# Designing a nanobody against an acetolactate synthase small subunit

The target is the acetolactate synthase small subunit from Chloroflexota, possibly a single domain of it: MPHWLAVTVENSVESLNRVFHLLRRRHLPVDAISMCRTEDPQELRLLIPVDPARVDPQRVRANLEKLLCVKAVEDWGERPLVVRDMALVKVRASAEAWVEIAQLAEFYRARIVDVGPETLIVEVTGSAEKVDSCIARLQRFGVVEVTRSGPMAMVRGQAEAAPADRVAEAAA

The starting binder is a nanobody (VHH): QVQLQESGGGLVQPGGSLRLSCAASGTDEILQLAGWYRQAPGKERELVASIAIYGGTIYAESVEGRFTISRDNVKNTLYLQMNSLKPEDTAMYYCRDYVSRSWGQGTQVTVSS

Structure prediction before any mutation:
């Protein structure tokens, strides 16, 4: 199970370059990075899944925190998360198949977002397993192209019954 | 959201004809992939016919040769011409837009002597 680090960084290409250069230079084994805008237009959020079996997540955090362009690094490893993935899947769709593809899309609560002469594009959103399963079920029609967002994550909303230390700090 | 409104149902004798219409509103996009379904009392909703914007039509075996699906892109309206109607065709008929996943409210078709 990946250990998620949420990195808040200045919204610039130069800042992203510094982050990637650090990961490269320190030989930190990161297989994927998701990047998104936040509610602050001056910031970007990087979601970095870290495998604790390959590297200590606190070592990755400590290195990233040294960068001036990095405003915060949050360790979400033990936090309850909402995680979503999304894919656009272009599939071959002869006249005989497209009703079946549409029914499959409905089963996954996916959407048909484009209808071409011999293709459909299906948008599927959900857990990585759901997205994987949907892509797998579409293979028999002939998958032409897949574009996948990668995981997006957010810490679940916390009830007022927070851990004692955090409640005491909030009350202070 | 796309809103679909069926019309054209009614009572008809066996061997008669009806033409169902499904007008789409709530969107400027022409329906891309749409169809007609029906549900008889005590049965599951079943596909009757579908049509894609680039052509291509599919019919249930039970209606092939008797029913014709068509579209009017100017009016953004889907049609089902039903000929040689049989008592077995009695059902509530629904319009489906596969892209928006919208359903219409349905129009009743009753075929009886």
């Amino acid at each position: 199970m990946p250990h998620w680090l949420a990195v808040t960084v200045e919204n610039s290409v130069e800042s992203l370059n510094r982050v990637f250069h650090l990961l490269r230079r320190r030989h930190l084994p990161v297989d994927a990075i998701s990047m998104c805008r936040t509610e602050d237009p001056q910031e970007l959020r990087l979601l970095i899944p870290v495998d604790p079996a390959r590297v200590d997540p606190q070592r990755v955090r400590a290195n990233l925190e040294k960068l001036l362009c990095v405003k915060a690094v949050e360790d979400w490893g033990e936090r309850p998360l909402v995680v979503r993935d999304m894919a656009l899947v272009k599939v071959r769709a002869s006249a005989e198949a497209w009703v079946e593809i549409a029914q499959l899309a409905e089963f996954y609560r996916a959407r048909i977002v484009d209808v071409g002469p011999e293709t459909l594009i299906v948008e599927v959103t959900g857990s990585a397993e759901k997205v994987d399963s949907c892509i797998a079920r579409l293979q028999r029609f002939g998958v032409v192209e897949v574009t996948r967002s990668g995981p997006m994550a957010m810490v679940r909303g916390q009830a007022e019954a927070a851990p004692a230390d955090r409640v005491a700090e909030a009350a202070a | 959201q796309v809103q679909l409104q069926e019309s054209g149902g009614g009572l008809v004798q066996p061997g008669g004809s009806l033409r169902l219409s499904c007008a789409a509103s709530g969107t400027d996009e022409i329906l891309q992939l749409a169809g007609w379904y029906r549900q008889a009392p005590g049965k599951e909703r079943e596909l009757v016919a579908s049509i894609a914007i680039y052509g291509g039509t599919i019919y249930a075996e039970s209606v092939e040769g008797r029913f014709t699906i068509s579209r009017d892109n100017v009016k953004n309206t889907l049609y089902l011409q039903m000929n040689s109607l049989k008592p077995e065709d009695t059902a509530m008929y629904y319009c489906r837009d596969y892209v928006s996943r919208s359903w219409g409210q349905g129009t009743q078709v009753t075929v009886s002597s």

Numbering runs sequentially along each chain, with no antibody scheme. The target site combines a helical face (A95, E96, W98, V99, A102, A105, E106), strand residues (R111, I112, V115, L120) and loop residues (R109, A110, G116, P117). All three of the nanobody's binding loops, CDR1, CDR2 and CDR3, reach it.

Every structure and outcome here is computed, and no binding has been measured. Each round mutates the incumbent, the best design so far, and is compared with it.

## Round 1: R101→W

Replacing R101 in CDR3 with tryptophan leaves predicted affinity about the same. The arginine hydrogen-bonds to the backbone of target R109 and A110, but lies against the like-charged R111. Tryptophan gives up both the bonds and the repulsion, resting instead on E106, R109 and A110. These changes may cancel, and the starting design remains the incumbent.

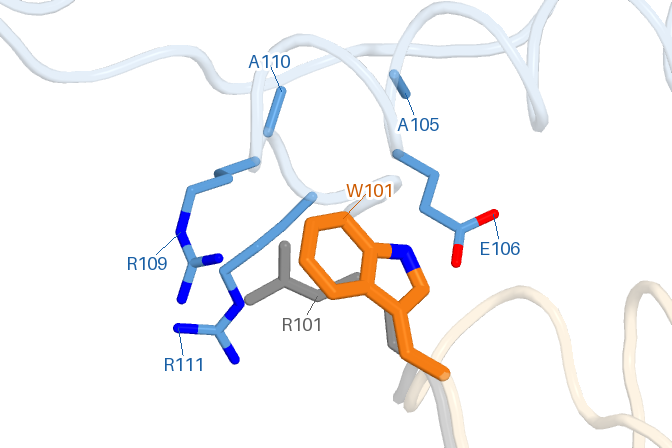
R101→W near target E106, R109, A110 and R111, with the old side chain gray, the new one orange and target residues blue. Only one of the repeated predictions is pictured each time, with dashes for its possible hydrogen bonds; the text goes by what most predictions agree on, which may be fewer bonds.

## Round 2: I58→K and R96→K

Lysines at 58 in CDR2 and 96 in CDR3 make a better predicted binder. I58 lies across target A95, E96, W98 and V99, whereas K58 only grazes E96. Position 96 keeps its salt bridge to target E106. A positive charge may suit the acidic E96 nearby, but neither mutation can be credited alone. Both enter the incumbent.

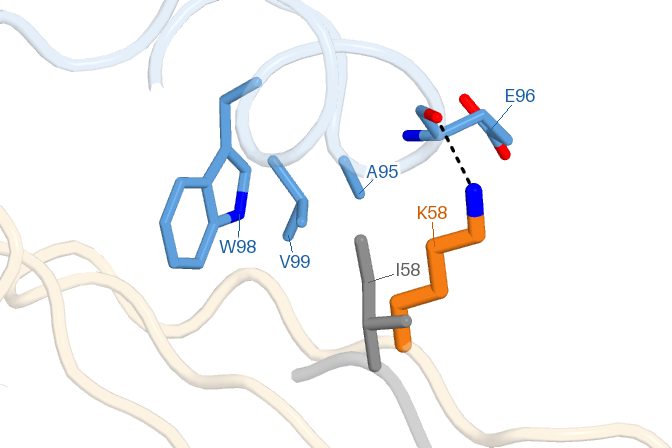
I58→K beside target A95, E96, W98 and V99.

## Round 3: R101→K

With lysine at CDR3 position 101, predicted affinity is essentially unchanged. In this incumbent R101 only brushes target E106, R109, A110 and R111. Lysine keeps the charge and hydrogen-bonds to the A110 backbone, with no evident benefit, so arginine stays.

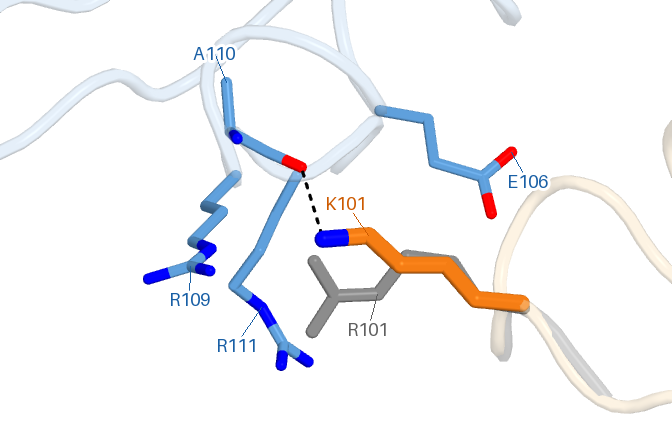
R101→K with target E106, R109, A110 and R111.

## Round 4: L33→M and I53→V

Changing L33 in CDR1 to methionine and I53 in CDR2 to valine lowers predicted affinity. Methionine meets the same hydrophobic target residues as leucine: W98, I112, V115 and L120. Either residue at 53 scarcely reaches V115. The contacts do not explain the decline, though branched leucine may fit better than flexible methionine. Neither mutation is kept.

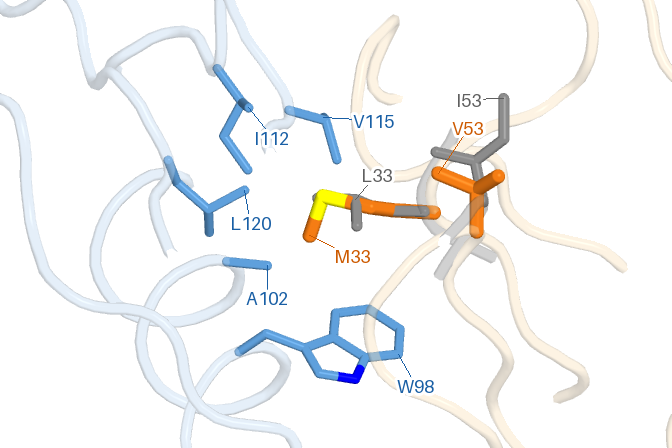
L33→M and I53→V among target W98, I112, V115 and L120.

## Round 5: L33→K

Lysine at CDR1 position 33 gives a far poorer predicted binder. Leucine nestles among target W98, I112, V115 and L120, while the variant cannot be placed on the target with confidence. The likely reason is the cost of burying a charge among nonpolar side chains. L33 is retained.

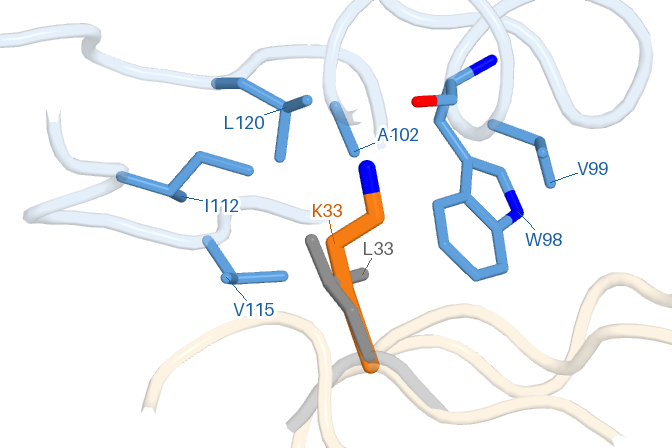
L33→K, overlaid on the earlier design's pose, near target W98, I112, V115 and L120.

## Round 6: S50→N and Y54→Q

Predicted affinity is much lower with asparagine at 50 and glutamine at 54, both in CDR2. In the incumbent, S50 touches target W98, and the Y54 ring covers V115, G116 and P117. The variant has no reliable modelled position. Losing the ring's flat surface could be responsible, as could the change beside W98. Both mutations are dropped.

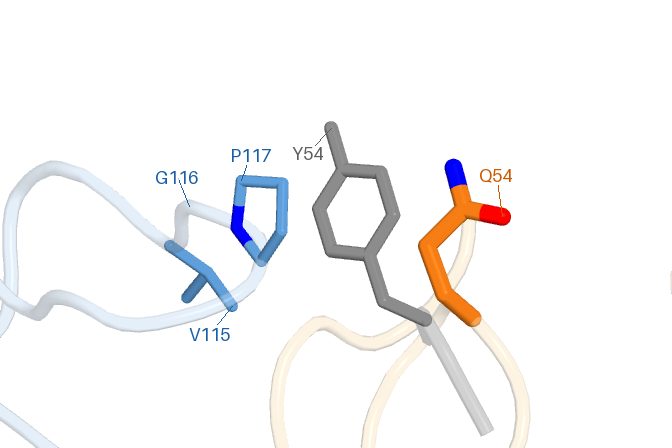
Y54→Q, overlaid on the earlier design's pose, with target V115, G116 and P117.

## Round 7: Y98→S

Serine in place of Y98 in CDR3 makes a much poorer predicted binder. The tyrosine leans against target W98 and A102, and without it the complex becomes uncertain. Serine is presumably too small and polar to cover this stretch of helix. The incumbent keeps Y98.

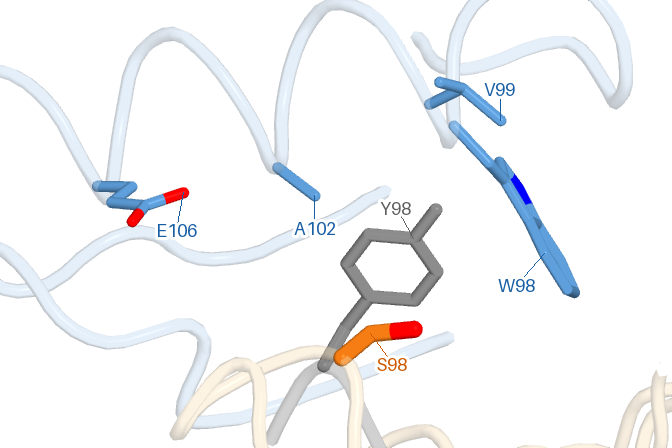
Y98→S facing target W98, V99, A102 and E106.

## Round 8: A52→W and K96→N

Tryptophan at 52 in CDR2, together with asparagine at 96 in CDR3, sharply lowers predicted affinity. A52 sits against target W98 and K96 pairs with E106, but no dependable arrangement emerges for the variant. Tryptophan may crowd a small space, and neutral asparagine cannot form a salt bridge. Either could account for the result, and neither is carried forward.

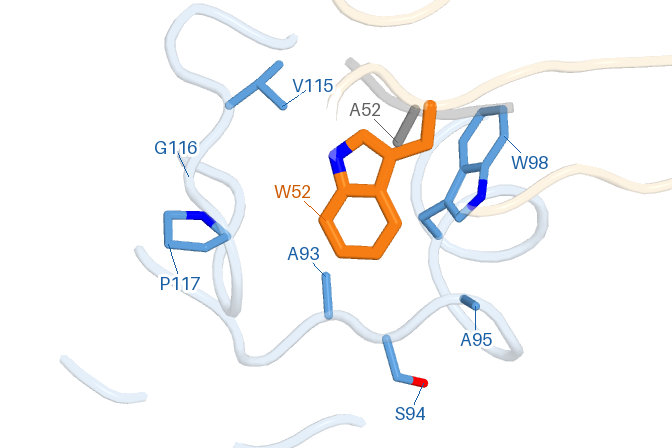
A52→W near target A95, W98, V115 and P117.

## Round 9: K96→T and R101→K

With threonine at 96 and lysine at 101, both in CDR3, the design is a far poorer predicted binder. The incumbent has the K96 bridge to target E106 and only faint contacts at R101; the variant's placement is uncertain. Because R101→K alone made little difference in round 3, the loss of the salt bridge is the likelier cause. The incumbent stands.

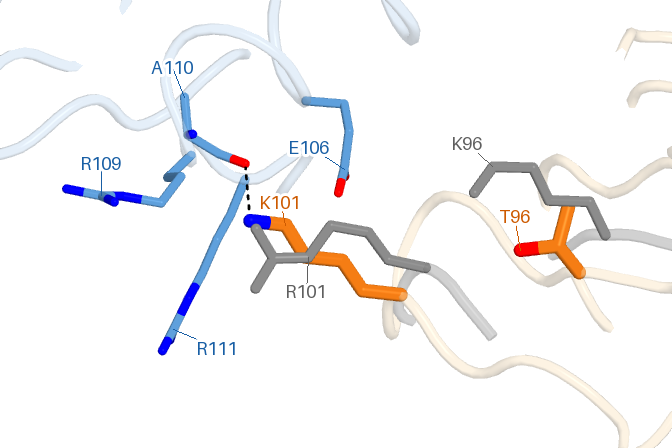
K96→T and R101→K with target E106, R109, A110 and R111.

## Round 10: Y54→F and K96→P

Phenylalanine at 54 in CDR2 and proline at 96 in CDR3 leave predicted affinity far lower. The variant finds no convincing position on the target. Phenylalanine preserves the ring that lay over target V115, G116 and P117, whereas proline removes the charge paired with E106 and may distort the backbone. Proline is thus the stronger suspect, though it is not tested alone. Both are discarded.

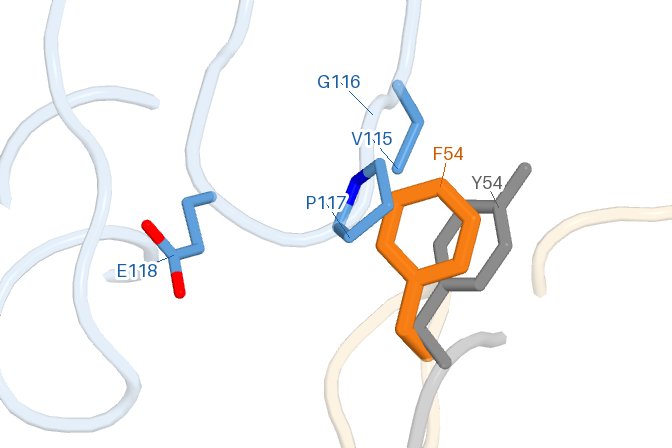
Y54→F, overlaid on the earlier design's pose, beside target V115, G116, P117 and E118.

## Round 11: A52→S

Predicted affinity is higher with serine at CDR2 position 52. Like alanine, it touches target W98. Elsewhere, binder L33 loses contact with I112, and binder Y98 with W98. The contacts offer no explanation for the gain, but serine does add polarity with little bulk. S52 joins the incumbent.

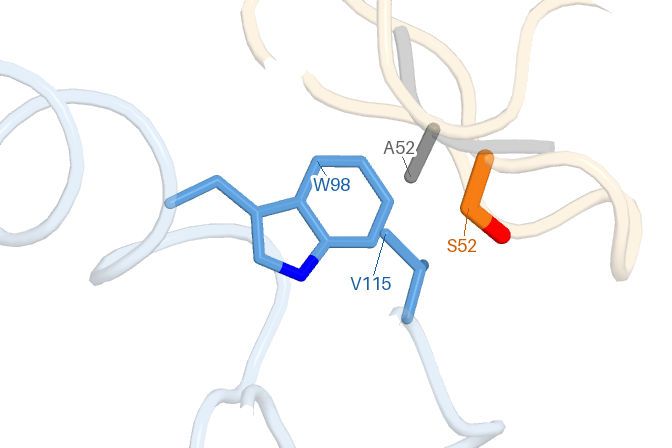
A52→S next to target W98 and V115.

## Round 12: S50→D and R101→Q

Aspartate at 50 in CDR2 and glutamine at 101 in CDR3 yield a better predicted binder. Position 50 still meets target W98. In this incumbent R101 touches E106 and hydrogen-bonds to the A110 backbone, and glutamine does both without placing a positive charge near R111. Binder K58 also gains a hydrogen bond to the A95 backbone, and binder Y98 returns to W98. Relief of repulsion may help, although uncharged tryptophan brought no gain in round 1. Both mutations are kept, with their shares unresolved.

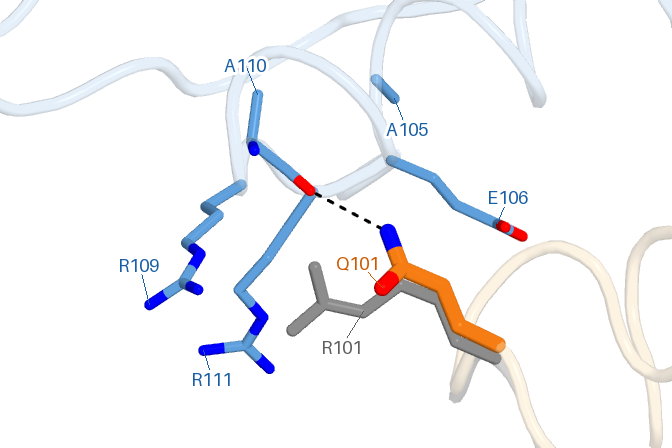
R101→Q near target E106, R109, A110 and R111.

## Round 13: D50→S and K58→I

Restoring the starting residues at CDR2 positions 50 and 58 lowers predicted affinity. Serine still touches target W98, and isoleucine still meets A95 and E96. However, the lysine's hydrogen bond to the A95 backbone disappears, as does binder Y98's contact with W98. At least one of D50 and K58 therefore seems useful, and both stay.

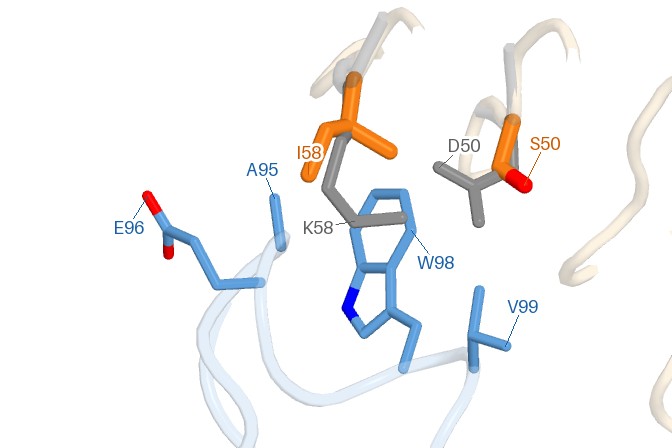
D50→S and K58→I with target A95, E96, W98 and V99.

## Round 14: K58→D and K96→R

Aspartate at 58 in CDR2, with arginine at 96 in CDR3, gives a poorer predicted binder. Arginine maintains the salt bridge to target E106. Aspartate stays against A95 and E96, but loses the backbone hydrogen bond and puts a negative charge beside E96. That repulsion is a plausible cause, though arginine may also contribute. The incumbent keeps both lysines.

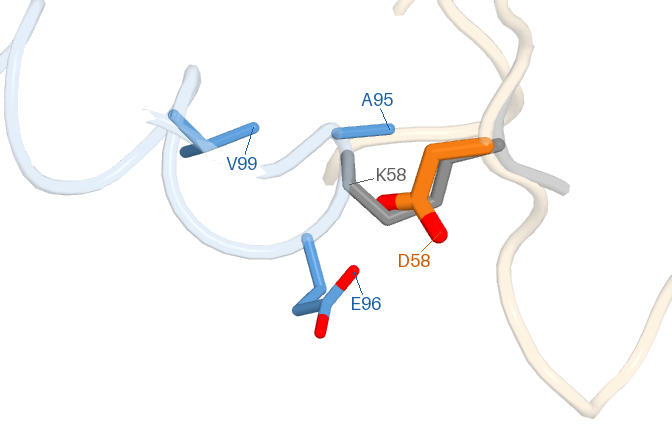
K58→D beside target A95, E96 and V99.

## Round 15: G56→W

Tryptophan at CDR2 position 56 makes predicted affinity much lower. Glycine hardly reaches target W98, while tryptophan spreads over S94, A95, W98 and P117. Binder D50 gains contact with target V99, and Y54 both touches V115 and hydrogen-bonds to its backbone. However, K58 loses its contact and hydrogen bond with A95, and framework L47 leaves V99. The bulky ring may shift the nanobody or strain a loop that needs glycine's flexibility, so added contact need not mean a better fit. G56 stays.

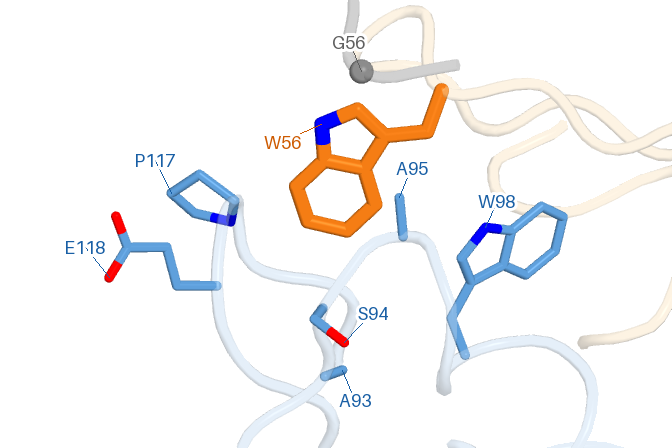
G56→W among target S94, A95, W98 and P117.

## What this target wants from a binder

The best design is the incumbent from round 12, carrying S50→D, A52→S, I58→K, R96→K and R101→Q: QVQLQESGGGLVQPGGSLRLSCAASGTDEILQLAGWYRQAPGKERELVADISIYGGTKYAESVEGRFTISRDNVKNTLYLQMNSLKPEDTAMYYCKDYVSQSWGQGTQVTVSS

It is a far better predicted binder than the start, and its interface is modelled with moderate confidence.

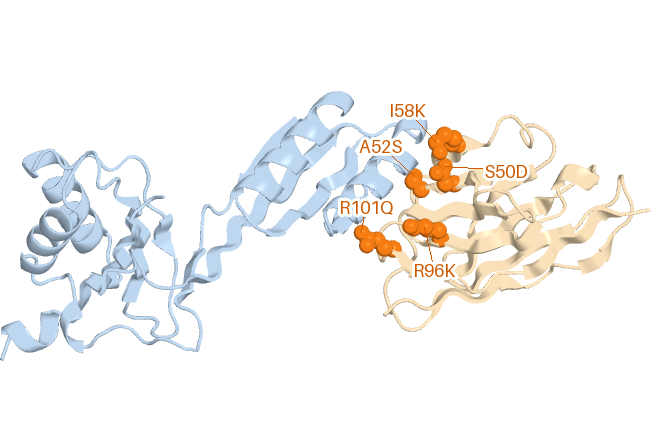
The final complex, with the target pale blue, the binder pale orange and side chains that differ from the start as orange spheres.

The predictions favor nonpolar cover around target W98. Leucine at binder position 33 meets W98, V115 and L120, and tyrosine at 98 spans W98 and A102. These two have the clearest support, since a single substitution at either is very costly. Compact polar residues, D50 and S52, also border W98. Y54 covers target G116 and P117, though the need for its ring is never isolated.

Around this patch, the predictions favor a positive residue at binder position 96 to pair with target E106. They also favor lysine at 58, which lies by E96 and bonds to the A95 backbone. Position 101 is more tolerant, and glutamine there keeps a hydrogen bond to A110 without repelling R111.

The predictions argue against a charge at 33, a small polar residue at 98 and bulk at 56. On evidence from paired mutations only, they also discourage a neutral residue at 96, bulk at 52 and an acid at 58.